# Side-chain replacements in a nanobody against a YCII-related protein

The target is a YCII-related domain-containing protein from the Terrabacteria group, possibly a single domain of it.

Target sequence: MLFMLIVKASKNSESGNFPDVNLIEAMNKYNENLINSGVRIMAKGLKPSSNGIRISYLKPGEKPVVTEGPFEEIQELIAGFIVIDVKSREEAIKWAMEMPDPQGYGEGQIELREFF

Starting nanobody: QVQLQESGGGLVQPGSSLRLSCAASGFTFSDEDMHWVRQAPGKGPEWVSSINGKGNSINYATSVKGRFSISRDNPSKTLYLQMNSLRPEDSAVYYCAAGSVPYGSTGLSDYDYRGQGTQVTVSS

This is the structural model for those sequences.
């Protein structure tokens, strides 16, 4: 079963600052555990939303509207993701619960979503 | 056609210094975060250091802080790692890498691009 662990953005990740070293090393260990267990398919970080665009389809049949970042609703933005292949939803939840706080300041949020 | 080429490795004695270089081409170098990652035989990849596109945000792994210095020269599209007070445990293949990763990424596959590596061996 394929799941996405979606790491939500923070003020720090949107500013382009590197995370604290202890967070880098903790997330490195977490990712090593995923790899050694054979469940990690992919992991990628995203640049801050200042590098992003939105394409909005506001009315049927009309040309979409393009807006450039940065975007205001930081907690709705994605900082990165990990794709895992696991045997059950319970295993996916277990891996999600084992992730260190990905923002390191008690502001982190992970969204767990299953692929079709 | 992205290329990263590491150089400057070698065989040295403990306490020596080395300066690694990474020549970059095929992308806008000043836009990319750059990293050094090392891999010793029989071990997983170990993150060493990162520097942002502007060069004003820098991090080091706890194991190298105070001994290693990362820098970049954006006009020449070159990344550097100055390694001082080298120890036998610093022996590894050193890779430069470009791109974004999730907070606390652990592998070279977590980076968009990486080079072929340069060998550093520290032994008496």
């Amino acid at each position: 079963m394929l799941f996405m662990l979606i790491v939500k953005a923070s003020k720090n990740s949107e500013s382009g600052n590197f995370p604290d070293v202890n967070l880098i090393e903790a997330m490195n260990k977490y990712n090593e555990n995923l790899i050694n267990s054979g469940v990690r398919i992919m992991a990628k970080g995203l640049k801050p939303s200042s590098n992003g665009i939105r394409i909005s389809y506001l009315k049927p049949g009309e040309k979409p509207v393009v807006t450039e970042g940065p975007f205001e609703e930081i907690q709705e933005l994605i900082a990165g993701f990990i794709v895992i292949d696991v045997k059950s939803r319970e295993e996916a939840i277990k891996w999600a619960m084992e992730m260190p706080d990905p923002q390191g300041y008690g502001e982190g949020q992970i969204e767990l979503r299953e692929f079709f | 056609q992205v290329q990263l080429q590491e150089s400057g490795g070698g065989l040295v004695q403990p306490g020596s210094s080395l300066r690694l270089s990474c020549a970059a081409s095929g992308f806008t170098f000043s836009d990319e975060d750059m990293h050094w990652v090392r891999q010793a035989p029989g071990k997983g990849p170990e993150w060493v250091s990162s520097i942002n596109g502007k060069g004003n945000s820098i991090n080091y792994a706890t194991s190298v802080k105070g001994r290693f210095s990362i820098s970049r020269d954006n006009p020449s599209k070159t990344l550097y790692l100055q390694m001082n007070s080298l120890r036998p445990e610093d022996s590894a293949v050193y890779y430069c890498a470009a791109g974004s990763v999730p907070y606390g990424s652990t592998g070279l596959s977590d980076y968009d691009y990486r080079g072929q590596g340069t060998q550093v061996t520290v032994s008496s």

The site spans loop, helix and strand. The nanobody's CDR2 gathers around target Phe18, while CDR3 reaches helical Asn28 and the strand from Ala43 to Gly45. Acidic binder residues pair with target Arg40, Lys44 and Lys47. Numbering is sequential along each chain and follows no antibody scheme.

All structures and binding effects here are computed, and none has been tested by experiment. Each mutant is compared with its parent, the best design so far, and only an improvement is carried forward.

## Asp110Ala

Binder Asp110, in CDR3, forms a salt bridge with target Arg40. Incorporating Asp110Ala is predicted to reduce affinity. The mutant cannot be placed reliably on the target, so its contacts are unknown, but loss of the charge pair is the likely cost.

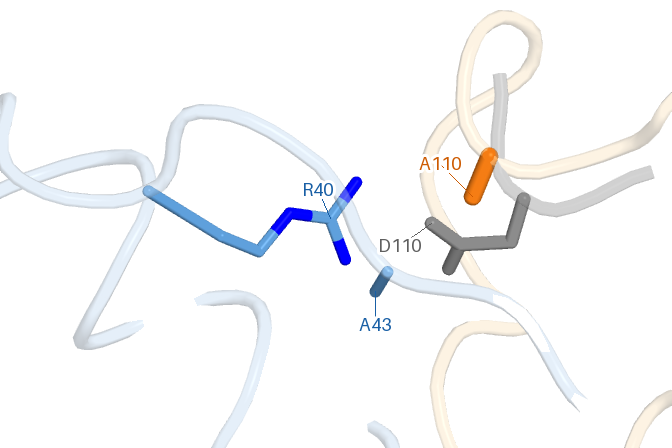
Asp110Ala near target Arg40 and Ala43, with the old side chain gray, the new one orange and target residues blue. Only one of the repeated predictions is pictured each time, with dashes for its possible hydrogen bonds; only those that persist from model to model count as bonds in the text.

## Tyr103Ile

Tyr103 in CDR3 rests against target Ser13, Pro19 and Leu23. With isoleucine here, the target is expected to find the binder an essentially unchanged partner. Ile103 meets target Val7 and Pro102 instead, so one set of nonpolar contacts may substitute for another.

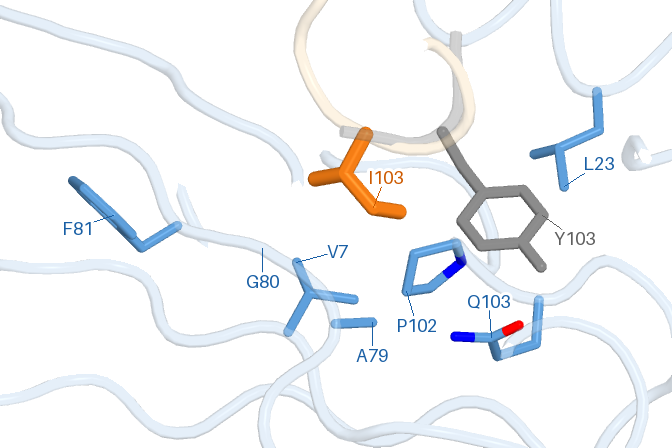
Tyr103Ile among target Val7, Leu23, Pro102 and Gln103.

## Tyr111Phe

Tyr111 in CDR3 only grazes target Lys44. The model estimates that removing its hydroxyl leaves binding about the same. Phe111 has no persistent target contact, consistent with a peripheral position.

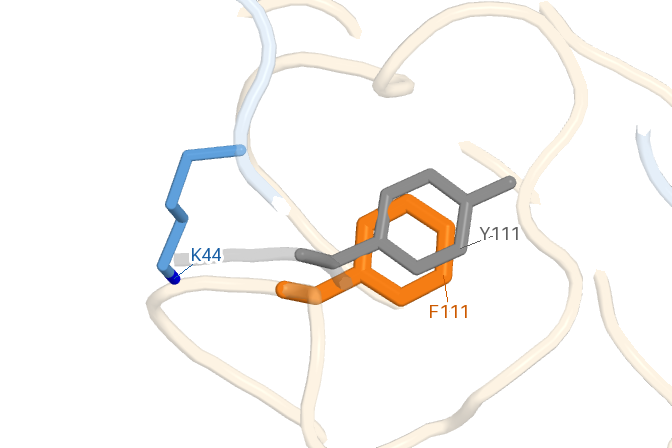
Tyr111Phe beside target Lys44.

## Gly104Ala

Gly104 in CDR3 brushes target Ile24, Met27, Asn28 and Asn31. The prediction flags alanine as probably neutral for affinity. The Ala104 backbone hydrogen-bonds to target Asn31, apparently without net benefit, and glycine stays.

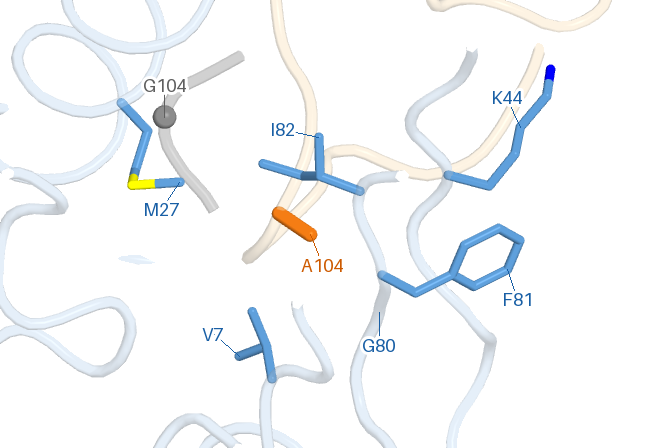
Gly104Ala near target Met27, Lys44 and Ile82, with the old binder laid onto the new pose.

## Pro102Leu

Binder Pro102, in CDR3, lies against target Ala43, Lys44 and Gly45. Incorporating Pro102Leu is predicted to boost affinity, and this mutant becomes the parent.

Leu102 makes only glancing contact with target Val7 and Gly45, while binder framework residue Trp47 gains packing against target Val21. The leucine's own contacts do not explain the gain. Proline's ring restricts the backbone, so removing it may let the loop settle more favorably.

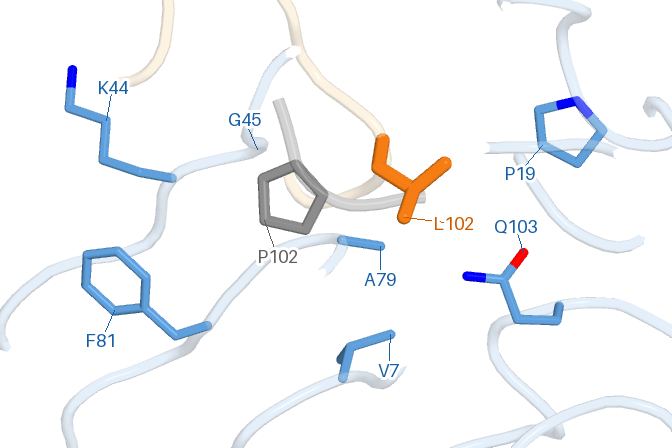
Pro102Leu among target Val7, Lys44, Gly45 and Ala79.

## Leu102Trp

The parent's Leu102, lightly touching target Val7 and Gly45, is replaced by a large aromatic residue. The target is expected to find this mutant a comparable partner. Trp102 leans on target Pro19, but the backbone of binder Ser105 loses its hydrogen bond to target Asn28. These changes may cancel, and leucine is kept.

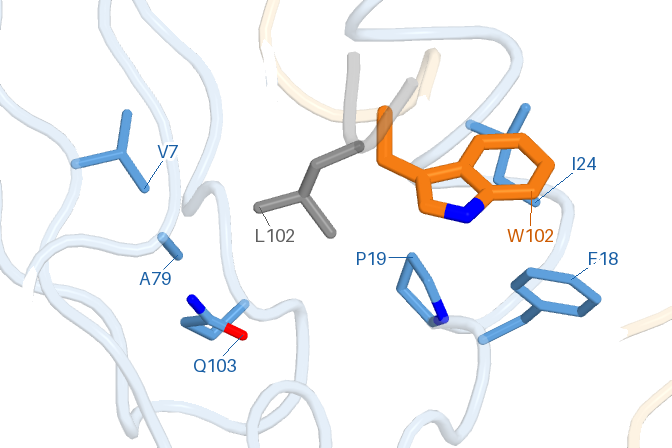
Leu102Trp near target Val7, Phe18 and Pro19.

## Ile58Leu

Ile58 in CDR2 skims target Phe18. The model estimates no appreciable change in binding with leucine. Leu58 is just as marginal, and binder Ser57 loses its packing against target Phe18. Side-chain branching seems to matter little at this position.

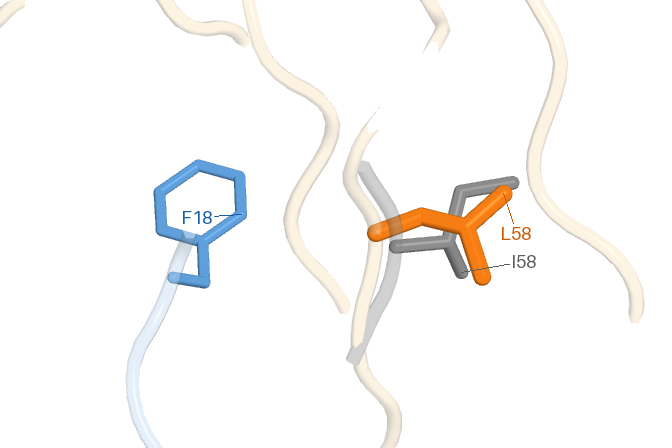
Ile58Leu beside target Phe18.

## Gly104Val

In the current parent, Gly104 makes faint contact with target Met27 and Asn28. Valine is flagged as having little predicted effect on affinity.

Val104 hydrogen-bonds through its backbone to target Asn31 and nestles against Ala43, Lys44, Gly80 and Ile82. Binder Leu102 gains contact with target Phe18, and binder Tyr103 with target Asn12 and Ser13. However, Tyr103 leaves target Met27, and binder Ser105 loses its bond to target Asn28. The loop appears to exchange contacts without fitting better overall.

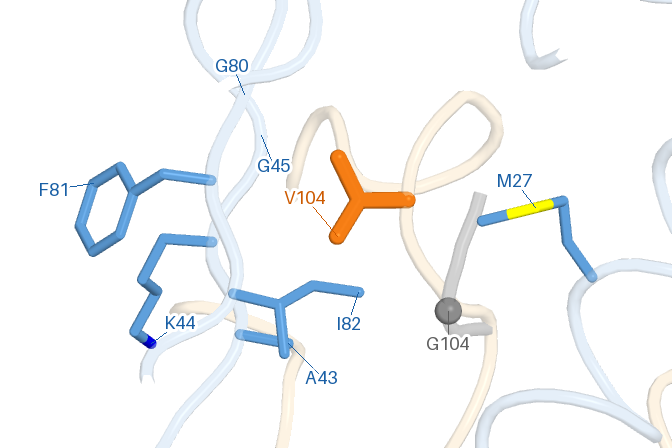
Gly104Val near target Ala43, Lys44, Gly80 and Ile82, with the old binder laid onto the new pose.

## Ser100Asp

Ser100 in CDR3 sits just within reach of target Gly45 and Lys47. Incorporating Ser100Asp is not expected to alter affinity appreciably.

Asp100 contacts target Gly45 but forms no salt bridge with Lys47. Binder Val101 and Leu102 gain packing, perhaps offset by the hydrogen bonds that binder Ser57 and Ser105 lose.

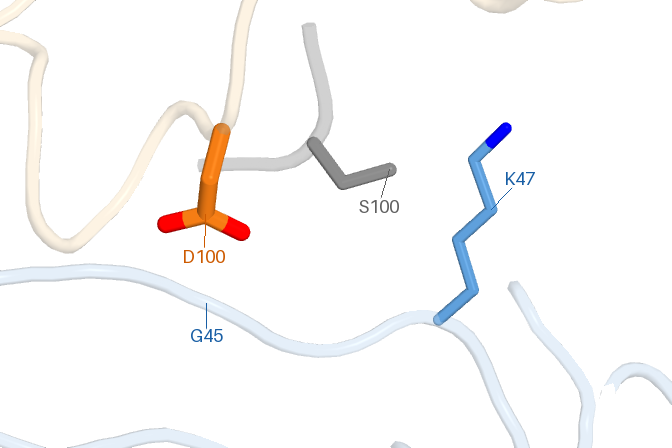
Ser100Asp beside target Gly45 and Lys47.

## Ser50Asn

Ser50 in CDR2 lies against target Phe18. If asparagine is engineered in, the target is predicted to find the binder a tighter partner. The parent becomes Pro102Leu + Ser50Asn.

Asn50 still contacts target Phe18. Binder Asn52 and Ser57 now meet target Gly16 and Asn17, respectively, and binder Asp31 hydrogen-bonds to target Asn51. Meanwhile, binder Thr62 loses its hydrogen bonding to target Glu25, and binder Tyr103 leaves target Met27. The slightly larger amide may seat CDR2 better along the target loop, outweighing those losses.

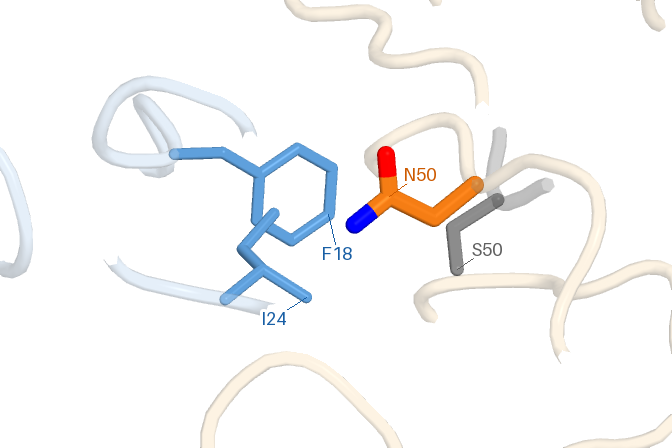
Ser50Asn near target Phe18 and Ile24.

## Asp33His

Asp33 in CDR1 also borders target Phe18. The model estimates that histidine leaves binding much as it is. His33 keeps that contact and adds target Gly16, suggesting that the position needs no negative charge and gains little from a ring.

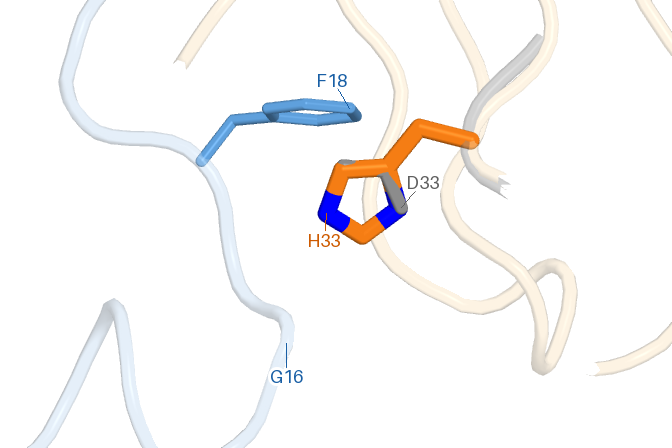
Asp33His beside target Gly16 and Phe18.

## Glu32Gln

Binder Glu32, in CDR1, forms a salt bridge with target Lys47. The prediction flags glutamine as unlikely to change affinity. Gln32 scarcely reaches the lysine, but neighboring binder Asp31 takes over the salt bridge, which plausibly covers the loss.

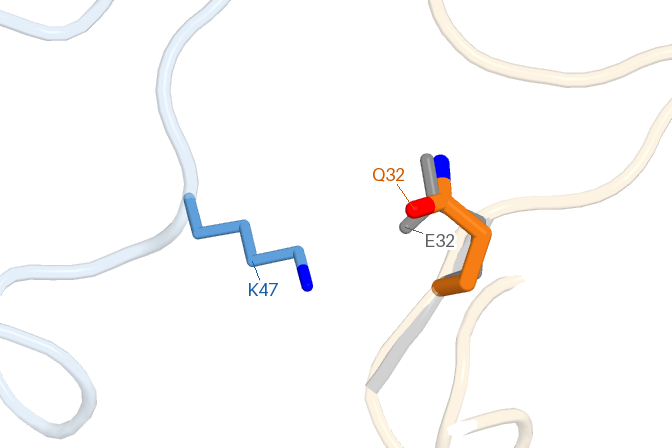
Glu32Gln beside target Lys47.

## Val101Met

Val101 in CDR3 rests on target Ala43. Incorporating Val101Met is predicted to leave affinity about level. The longer side chain keeps that contact and reaches target Asn31, while binder Leu102 loses its packing against target Gly45, possibly an even trade.

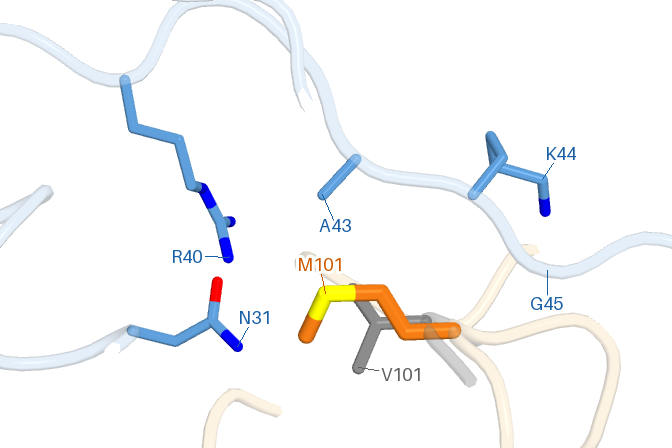
Val101Met near target Asn31, Ala43 and Gly45.

## Ser100Tyr

In this parent, Ser100 makes a backbone-to-backbone hydrogen bond with target Gly45. The model estimates that tyrosine greatly diminishes binding.

Tyr100 lies against target Leu46, Lys47 and Pro48, and the pose shifts. Binder Thr62 regains its bonding to target Glu25, but the bond to target Gly45 disappears, binder Asp31 loses target Asn51, and binder Asn52 loses target Gly16. Since the smaller aspartate is tolerated in an earlier parent, the ring's bulk probably pushes the binder out of alignment.

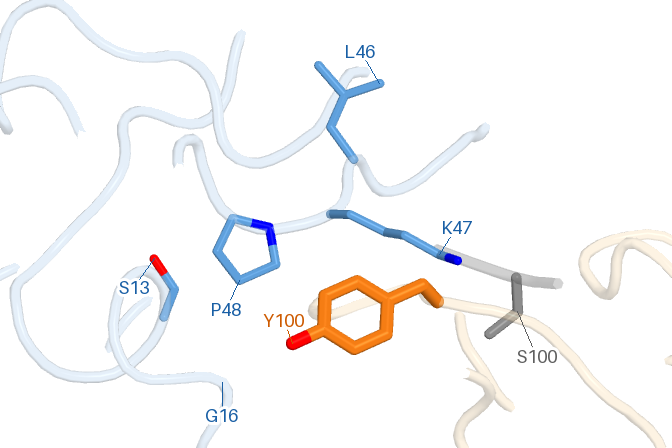
Ser100Tyr near target Leu46, Lys47 and Pro48, with the old binder laid onto the new pose.

## Asn59Tyr

Asn59 in CDR2 hydrogen-bonds to the target backbone at Pro19 and Val21 and touches Ile24. Tyrosine is flagged for a large predicted loss of affinity.

Tyr59 bonds to the backbone of target Phe18 instead and contacts Phe18 and Ile24. Binder Trp47 loses target Val21, although binder Tyr103 recovers target Met27. A compact amide can both donate and accept hydrogen bonds along a backbone, in a geometry that the long phenol probably cannot reproduce.

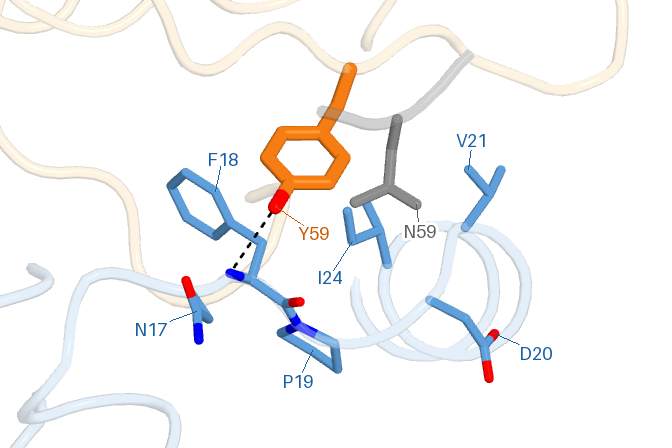
Asn59Tyr among target Phe18, Pro19, Val21 and Ile24.

## Gly107Arg

Gly107 in CDR3 has no lasting contact with the target. Incorporating Gly107Arg is predicted to boost affinity, and the replacement is kept.

Arg107 forms a salt bridge with target Glu32 and lies against Ile35 on the same helix. Arginine likely suits this surface because its charged tip reaches the carboxylate while its long stem offers nonpolar packing.

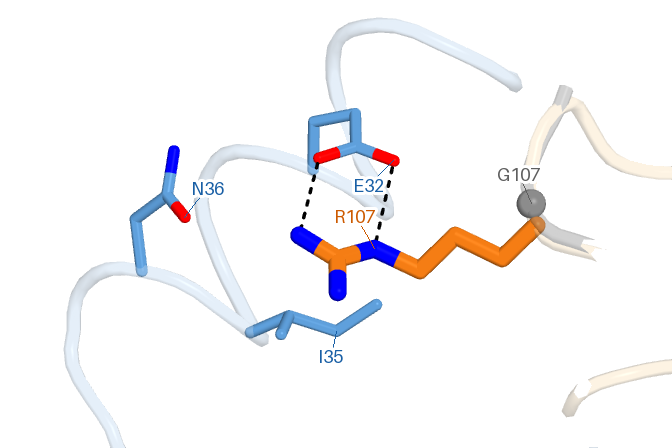
Gly107Arg near target Glu32, Ile35 and Asn36.

## What the target wants from a binder

The best design of the series is Ser50Asn + Pro102Leu + Gly107Arg. Its predicted binding is far better than that of the starting nanobody, and its interface is modeled with confidence.

Final sequence: QVQLQESGGGLVQPGSSLRLSCAASGFTFSDEDMHWVRQAPGKGPEWVSNINGKGNSINYATSVKGRFSISRDNPSKTLYLQMNSLRPEDSAVYYCAAGSVLYGSTRLSDYDYRGQGTQVTVSS

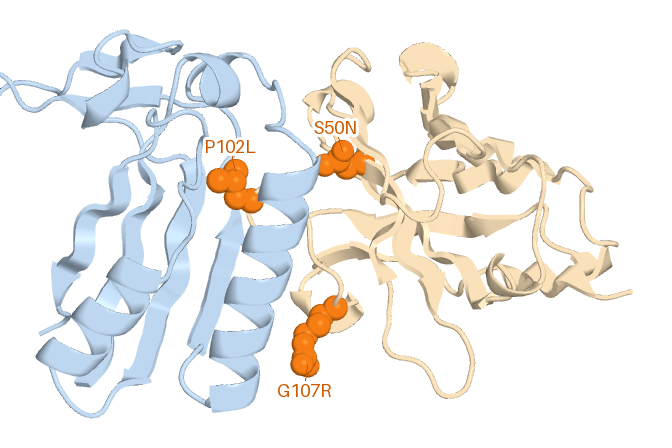
The final complex, with the target pale blue, the binder pale orange and the side chains that differ from the start as orange spheres.

The predictions favor compact polar residues in CDR2 along the target loop around Phe18: Asn50 for packing, and Asn52, Ser57 and Asn59 for hydrogen bonds to the target backbone. Beside them, binder Trp47 covers target Val21 and Ile24. In CDR3 they favor a small residue at position 100, against target Gly45, and leucine over proline at 102, where tryptophan does about as well as leucine.

They also favor complementary charges, particularly binder Asp110 opposite target Arg40 and binder Arg107 opposite target Glu32. Binder Asp112 pairs with target Lys44, though it is never varied, and either binder Asp31 or Glu32 can serve target Lys47.

The changes to avoid are stripping the carboxylate from binder position 110 and placing a bulky ring such as tyrosine at 59 or 100. Extra contact at binder positions 33, 101 or 104 is tolerated but brings no predicted gain.